The starting design is a 69-residue minibinder against a bacterial DUF1684 domain-containing protein.

Target: MDNLPPIPAPYATADWRRRIADLYAAIRAEPNPETGWRLWHKTRSRLFRDHPASPLSETQKACFDAITVWPYDPALRFEVDLVAQQGPTIDFELGTDGTMRARPVARTDGLKQGLGAELTLWWIGGYGGGLFLPFRDATCGAGSYGGGRYAIDAIKSSDLGLAASGRLILDFNFAYTPSCAWSPDWVCPLAPPENRVEAAITAGERDPSGDAS

Starting design: MTNEEIKEYYTKLLARKYGDRIKSGIYFNWGRWYLVVFLLKENGIYVMYAFTEKTFRESYQAAARRLLN

Structure prediction before any mutation:
Amino acid sequence: MDNLPPIPAPYATADWRRRIADLYAAIRAEPNPETGWRLWHKTRSRLFRDHPASPLSETQKACFDAITVWPYDPALRFEVDLVAQQGPTIDFELGTDGTMRARPVARTDGLKQGLGAELTLWWIGGYGGGLFLPFRDATCGAGSYGGGRYAIDAIKSSDLGLAASGRLILDFNFAYTPSCAWSPDWVCPLAPPENRVEAAITAGERDPSGDAS
Amino acid sequence: MTNEEIKEYYTKLLARKYGDRIKSGIYFNWGRWYLVVFLLKENGIYVMYAFTEKTFRESYQAAARRLLN
């Protein structure tokens, strides 16, 4: 195993991650959530269109204008408490990328009235580590990616942080499709059954396959 | 066999071996069928497997080869 030509050069990936980190810092500093969301949508769409580490193929780029999203819905922004959780460790078997281990570290307290369920937050282990919140909802395969979406991926800087109250911000308007959805040969860590909600979360990124109906 | 019949057949085979410890879902993306399986192993670790083939049947066959040996 000497070369991995379909993988973006490390420097391009590093620049992409730096730009995402700067974006989320700007969102956290913005007092108006919808203004931060508009910056998020604009900036992510520009990166998809123009950045050398974009997950889009050349064919996809030729027809790309912006990431398809639902309109901003302030009712799908939550501030939640975190309750310590005991539960099974998850091993994600990611094929040639190997095994990625996640430990459950908290369950949310504050989503049930709005979504009918709480969600588990994991810690992805390994060097450094980070918070991870994958989820599935009623829109999966019916308006959003069938594999589900991410609300938090702190290893990749997708983290809205804490509210002034100290509670965790979960704003599903920033929910996004795992990058592997744009490449048929890759598998991402996806939501386990316990992070499936029956509600339709009509916010965030929509199905990248173009089946917007 | 229809896709629903294939799903029912393999889901029953997996459930015969693993009972309620196995959950799965399948979806289509960019010309491939993604069968995602979560299995709670006896050691208490939940393992996510993905089986990705060009046809619906092949994805279930790959899962059977890995999980029903």

The binder presents three strands. Its third pairs with the target through backbone hydrogen bonds to Thr89, Asp91 and Glu93. Its second lies across the target loop from Pro184 to Pro193, and its first reaches target Tyr145 to Gly147. All structures and binding changes here are computed predictions, not measurements. Each mutant is compared with the current lead, initially the starting design.

## Met48→Gly

Q: Binder Met48, in the third strand, hydrogen-bonds backbone to backbone with target Asp91 and Glu93 and rests against Phe92, Pro189 and Leu190. What does Met48→Gly do to binding?

A: It greatly weakens predicted binding. No reliable pose emerges. Glycine probably leaves a hydrophobic gap and loosens the strand.

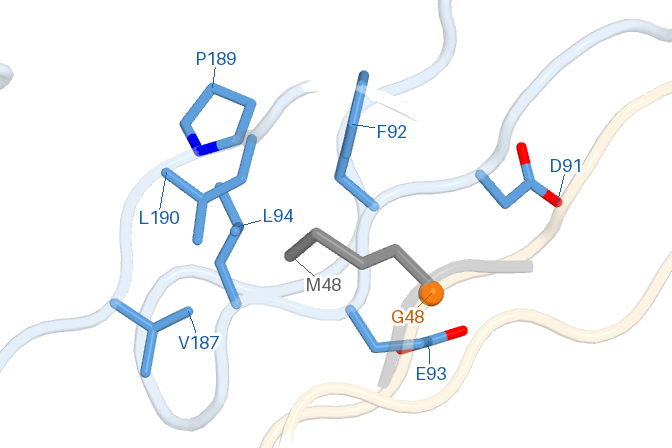
Met48→Gly overlaid on the lead's pose, with the old residue gray, the new orange, and target residues including Phe92, Pro189 and Leu190 blue. Only one of the repeated predictions is pictured each time, with dashes for its possible hydrogen bonds; only those that persist from model to model count as bonds in the text.

## Val47→Glu

Q: Binder Val47, in the third strand, touches target Glu93. With Val47→Glu as the only difference, would binding remain the same?

A: No, it is predicted to fall sharply. The binder's placement becomes uncertain, plausibly because the new negative charge repels target Glu93 and Asp91.

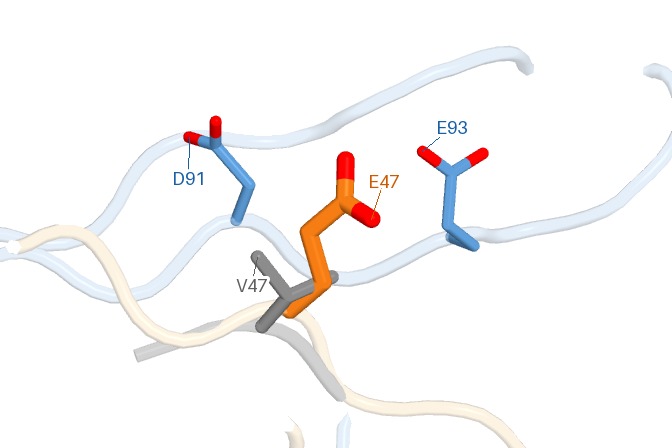
Val47→Glu beside target Asp91 and Glu93.

## Tyr46→Ile

Q: Binder Tyr46 contacts target Pro88, Ile90 and Pro193, while its backbone pairs with Thr89 and Asp91. Tyr46→Ile: keep or toss?

A: Keep; predicted binding improves, and this becomes the current lead. Isoleucine retains the pairing and the contacts with target Pro88 and Ile90 but loses Pro193, and binder Trp30 leaves target Trp182. Those losses do not explain the gain; a compact, beta-branched residue may suit the third strand better.

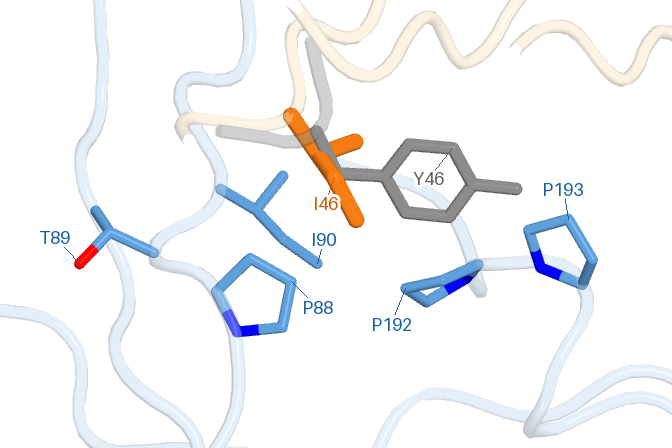
Tyr46→Ile near target Pro88, Ile90 and Pro193.

## Phe38→Pro

Q: Binder Phe38, in the second strand, nestles among target Phe92, Ala191, Pro192 and Pro193. Where does Phe38→Pro stand relative to the current lead?

A: Far behind in predicted binding. The binder docks differently, with the proline against target Pro184. Losing both the aromatic ring and a backbone hydrogen-bond donor likely disrupts the packing and the sheet.

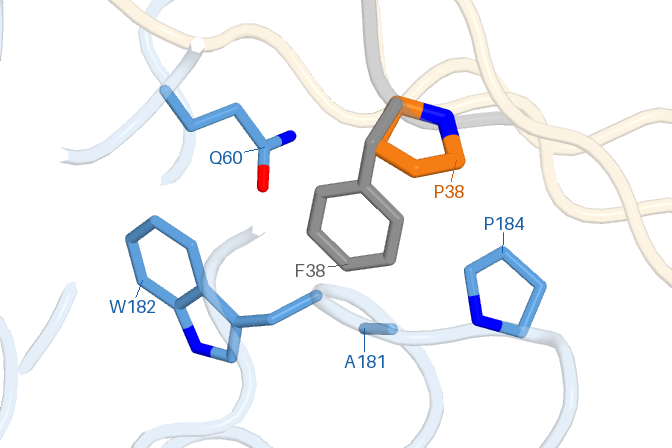
Phe38→Pro, with the old binder overlaid on the new pose near target Gln60, Ala181, Trp182 and Pro184.

## Thr52→Trp

Q: Binder Thr52, in the third strand, has no consistent target contact. Which binds more tightly, the Thr52→Trp mutant or the current lead?

A: The lead, by a wide predicted margin. The mutant has no dependable pose to explain this, though tryptophan may crowd the nearby target loop.

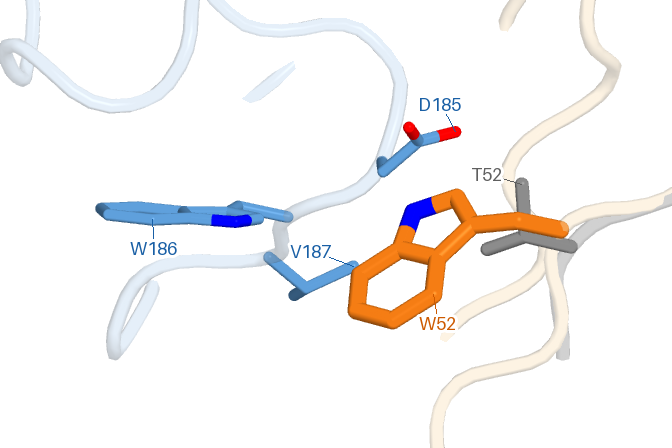
Thr52→Trp overlaid on the lead's pose near target Asp185, Trp186 and Val187.

## Gly44→Ser

Q: Binder Gly44, in the third strand, just grazes target Pro88. What does Gly44→Ser do to binding?

A: It weakens modelled binding severely, leaving the docking unresolved. One faint contact cannot account for that; the position may need glycine's small size or unusual backbone angles.

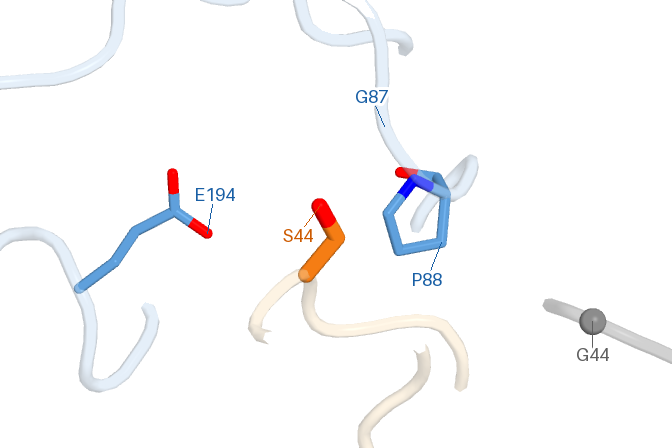
Gly44→Ser overlaid on the lead's pose near target Gly87, Pro88 and Glu194.

## Lys23→Trp

Q: Binder Lys23, in the first strand, leans on target Pro193. Would binding stay the same with Lys23→Trp alone?

A: No, a steep drop is predicted. The complex takes no clear arrangement. Perhaps rigid rings cannot fit where the slender lysine does.

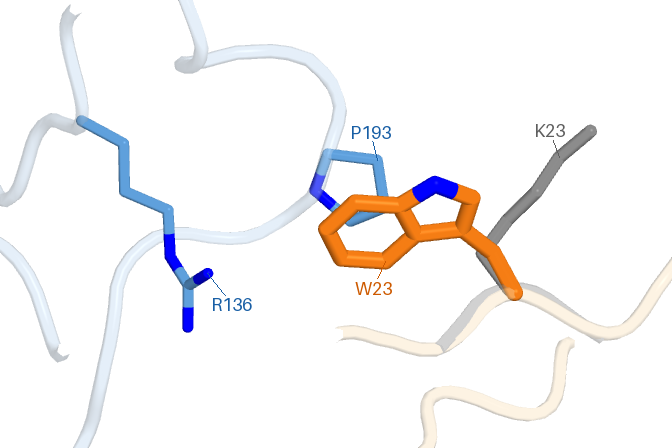
Lys23→Trp overlaid on the lead's pose near target Arg136 and Pro193.

## Met48→Phe

Q: Binder Met48 sits against target Phe92, Pro189 and Leu190. Met48→Phe: keep or toss?

A: Toss; predicted binding is far worse. The mutant cannot be placed reliably, which suggests that hydrophobicity is not enough and shape matters too.

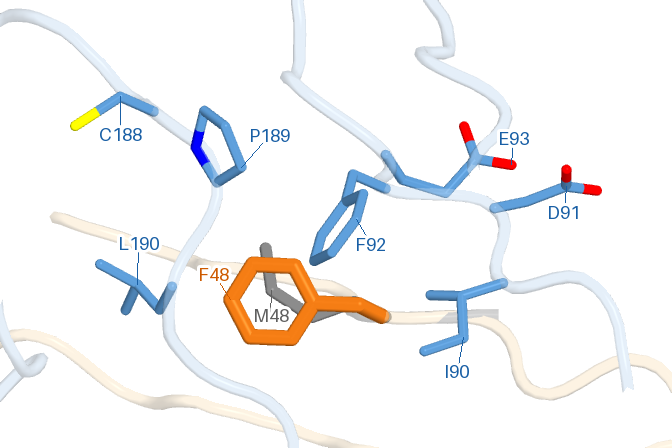
Met48→Phe near target Phe92, Pro189 and Leu190.

## Ile46→Arg

Q: Binder Ile46 touches target Pro88 and Ile90 from the paired strand. Where does Ile46→Arg stand against the current lead?

A: Far behind, by prediction. Arginine keeps the backbone pairing and target Ile90 and forms a salt bridge with Glu194, but loses Pro88. Binder Trp30 regains target Trp182, while binder Asn29 loses its hydrogen bond to target Ala181. A charge pair apparently cannot replace compact nonpolar packing here.

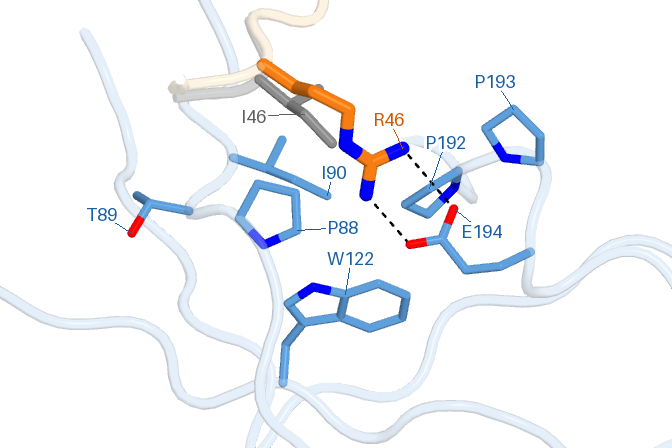
Ile46→Arg near target Pro88, Ile90 and Glu194.

## Met48→Lys

Q: Binder Met48 covers the nonpolar patch of target Phe92, Pro189 and Leu190. Which binds more tightly, the Met48→Lys mutant or the current lead?

A: The lead is predicted to, by far. No trustworthy pose is found for the mutant. Lysine is flexible like methionine, but burying its charge is probably costly.

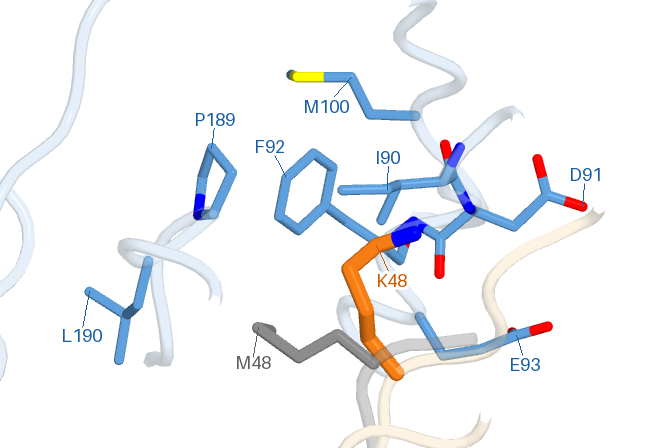
Met48→Lys overlaid on the lead's pose near target Phe92, Pro189 and Leu190.

## Arg32→Met

Q: Binder Arg32, in the second strand, forms a salt bridge with target Asp185. What does Arg32→Met do to binding?

A: It weakens predicted binding. Methionine only brushes target Pro184, and the missing charge pair is the likely cause.

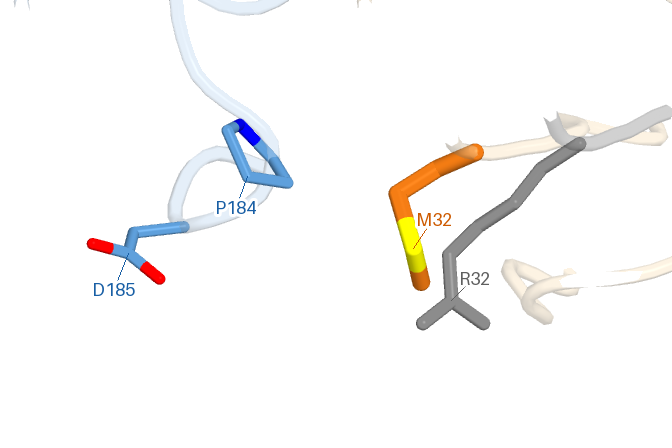
Arg32→Met beside target Pro184 and Asp185.

## Tyr27→Val

Q: Binder Tyr27, in the first strand, hydrogen-bonds to target Tyr145 and lies against it, Gly146, Gly147 and Leu190. Would binding remain the same with Tyr27→Val?

A: No, computed binding falls greatly. Valine reaches only target Gly146. Binder Asn29 loses its bond to target Ala181, binder Trp30 trades target Gln60 and Pro184 for Pro208, and binder Arg32 picks up target Pro184. The tyrosine seems to steady this whole region.

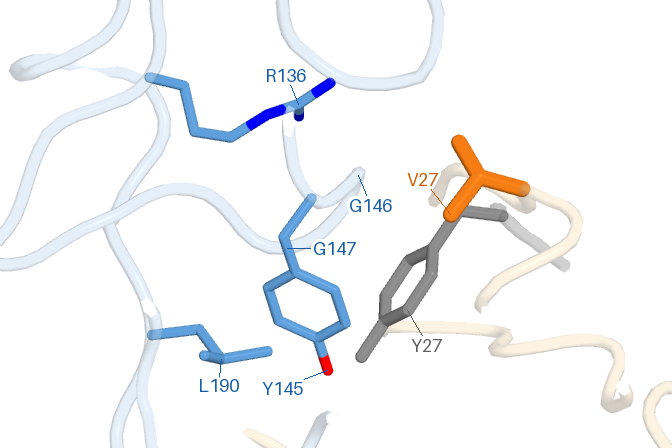
Tyr27→Val near target Tyr145, Gly146, Gly147 and Leu190.

## Gly25→Thr

Q: Binder Gly25, in the first strand, makes no lasting target contact. Gly25→Thr: keep or toss?

A: Keep; modelled binding improves, and the mutation joins Ile46 in the current lead. Threonine meets target Arg136, and binder Val36 gains contact with target Leu190. Threonine favors strands, so it may also firm up the sheet.

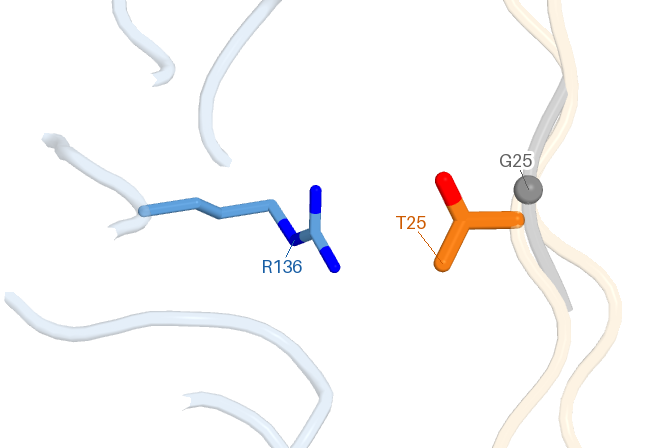
Gly25→Thr beside target Arg136.

## Val47→Thr

Q: Binder Val47 rests on target Glu93. Where does Val47→Thr stand relative to the current lead?

A: About level in predicted binding, so valine stays. Threonine keeps the contact, probably because its shape is similar, and binder Ile45 adds one with target Thr89.

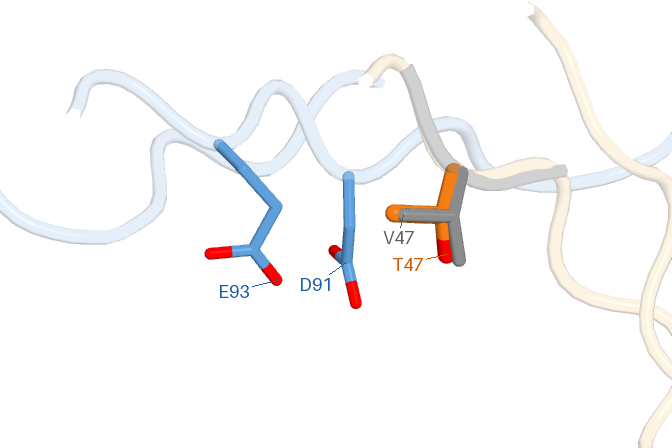
Val47→Thr beside target Asp91 and Glu93.

## Tyr34→Arg

Q: Binder Tyr34, in the second strand, only skims target Cys180 and Pro184 in the current lead. Which binds more tightly, that lead or the Tyr34→Arg mutant?

A: The mutant is predicted to, and becomes the lead. Arginine hydrogen-bonds to target Tyr145 and the backbones of Pro184 and Trp186. Binder Trp30 gains target Trp182, and binder Arg32 gains target Pro184. A long side chain with several hydrogen-bond donors likely suits this loop's carbonyls.

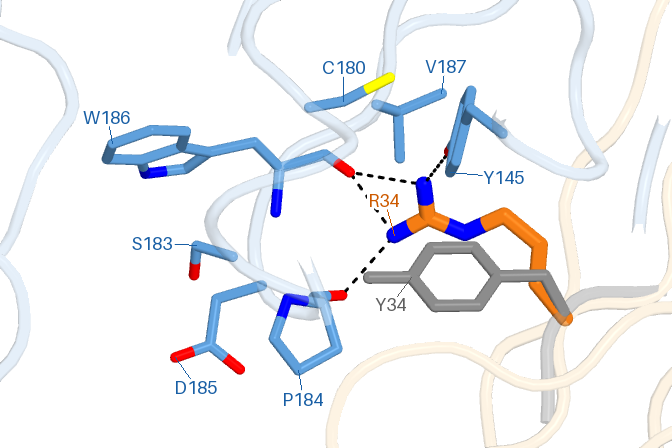
Tyr34→Arg near target Tyr145, Pro184 and Trp186.

## Val47→Thr alongside Arg34

Q: Binder Val47 still touches target Glu93. What does Val47→Thr do now that the lead carries Arg34?

A: Nothing notable; predicted binding holds steady and valine is retained. The contact persists, suggesting again that a small, neutral, branched residue suffices.

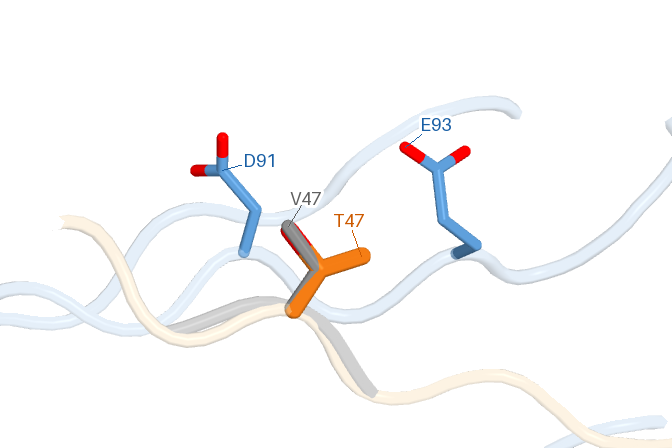
Val47→Thr with target Asp91 and Glu93.

## Met48→Trp

Q: Binder Met48 still meets target Phe92, Pro189 and Leu190. If Met48→Trp were the only change, would binding remain the same?

A: No, a large decrease is predicted. Tryptophan keeps those contacts and the backbone pairing, and also presses on target Glu93, Val187 and Cys188. However, binder Trp30 loses target Gln60, binder Val36 loses target Leu190, and binder Arg34 loses its bond to target Tyr145. The extra bulk may push other parts of the interface out of place.

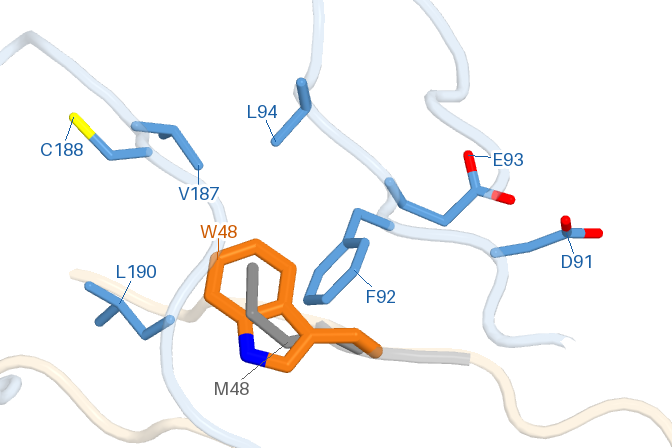
Met48→Trp near target Phe92, Val187, Cys188 and Leu190.

## What the target wants

The best design carries Gly25→Thr + Tyr34→Arg + Tyr46→Ile. Its interface is confidently modelled, and it is predicted to bind far better than the start.

Final design: MTNEEIKEYYTKLLARKYGDRIKSTIYFNWGRWRLVVFLLKENGIIVMYAFTEKTFRESYQAAARRLLN

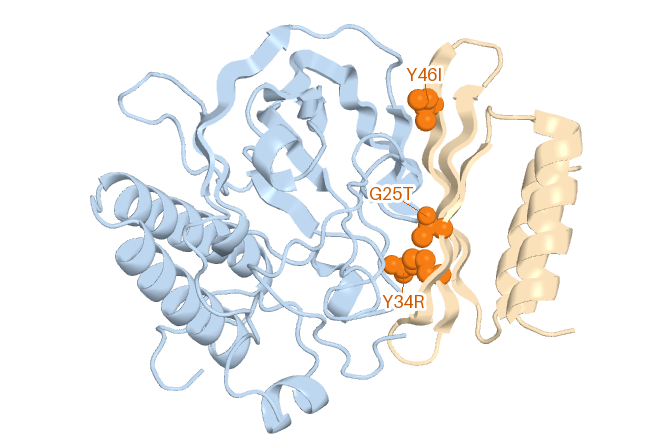
The final complex, with the target pale blue, the binder pale orange, and side chains that differ from the start as orange spheres.

The predictions favor a binder strand paired with target Thr89 to Glu93, backed by well-fitted nonpolar side chains. On the binder, that means isoleucine at 46, phenylalanine at 38 and methionine at 48, where glycine, lysine, phenylalanine and tryptophan all fare far worse. Binder position 47 accepts valine or threonine.

Toward the target's loops, they favor binder Thr25 against target Arg136, binder Tyr27 for its ring and its hydrogen bond to target Tyr145, and two binder arginines: Arg32 for target Asp185, and Arg34 for the neighboring backbone.

They disfavor a negative charge at binder position 47, arginine at 46, proline at 38, tryptophan at 23 or 52, and even a small serine in place of Gly44. New contacts at one position can accompany worse predicted binding when others are lost across the interface.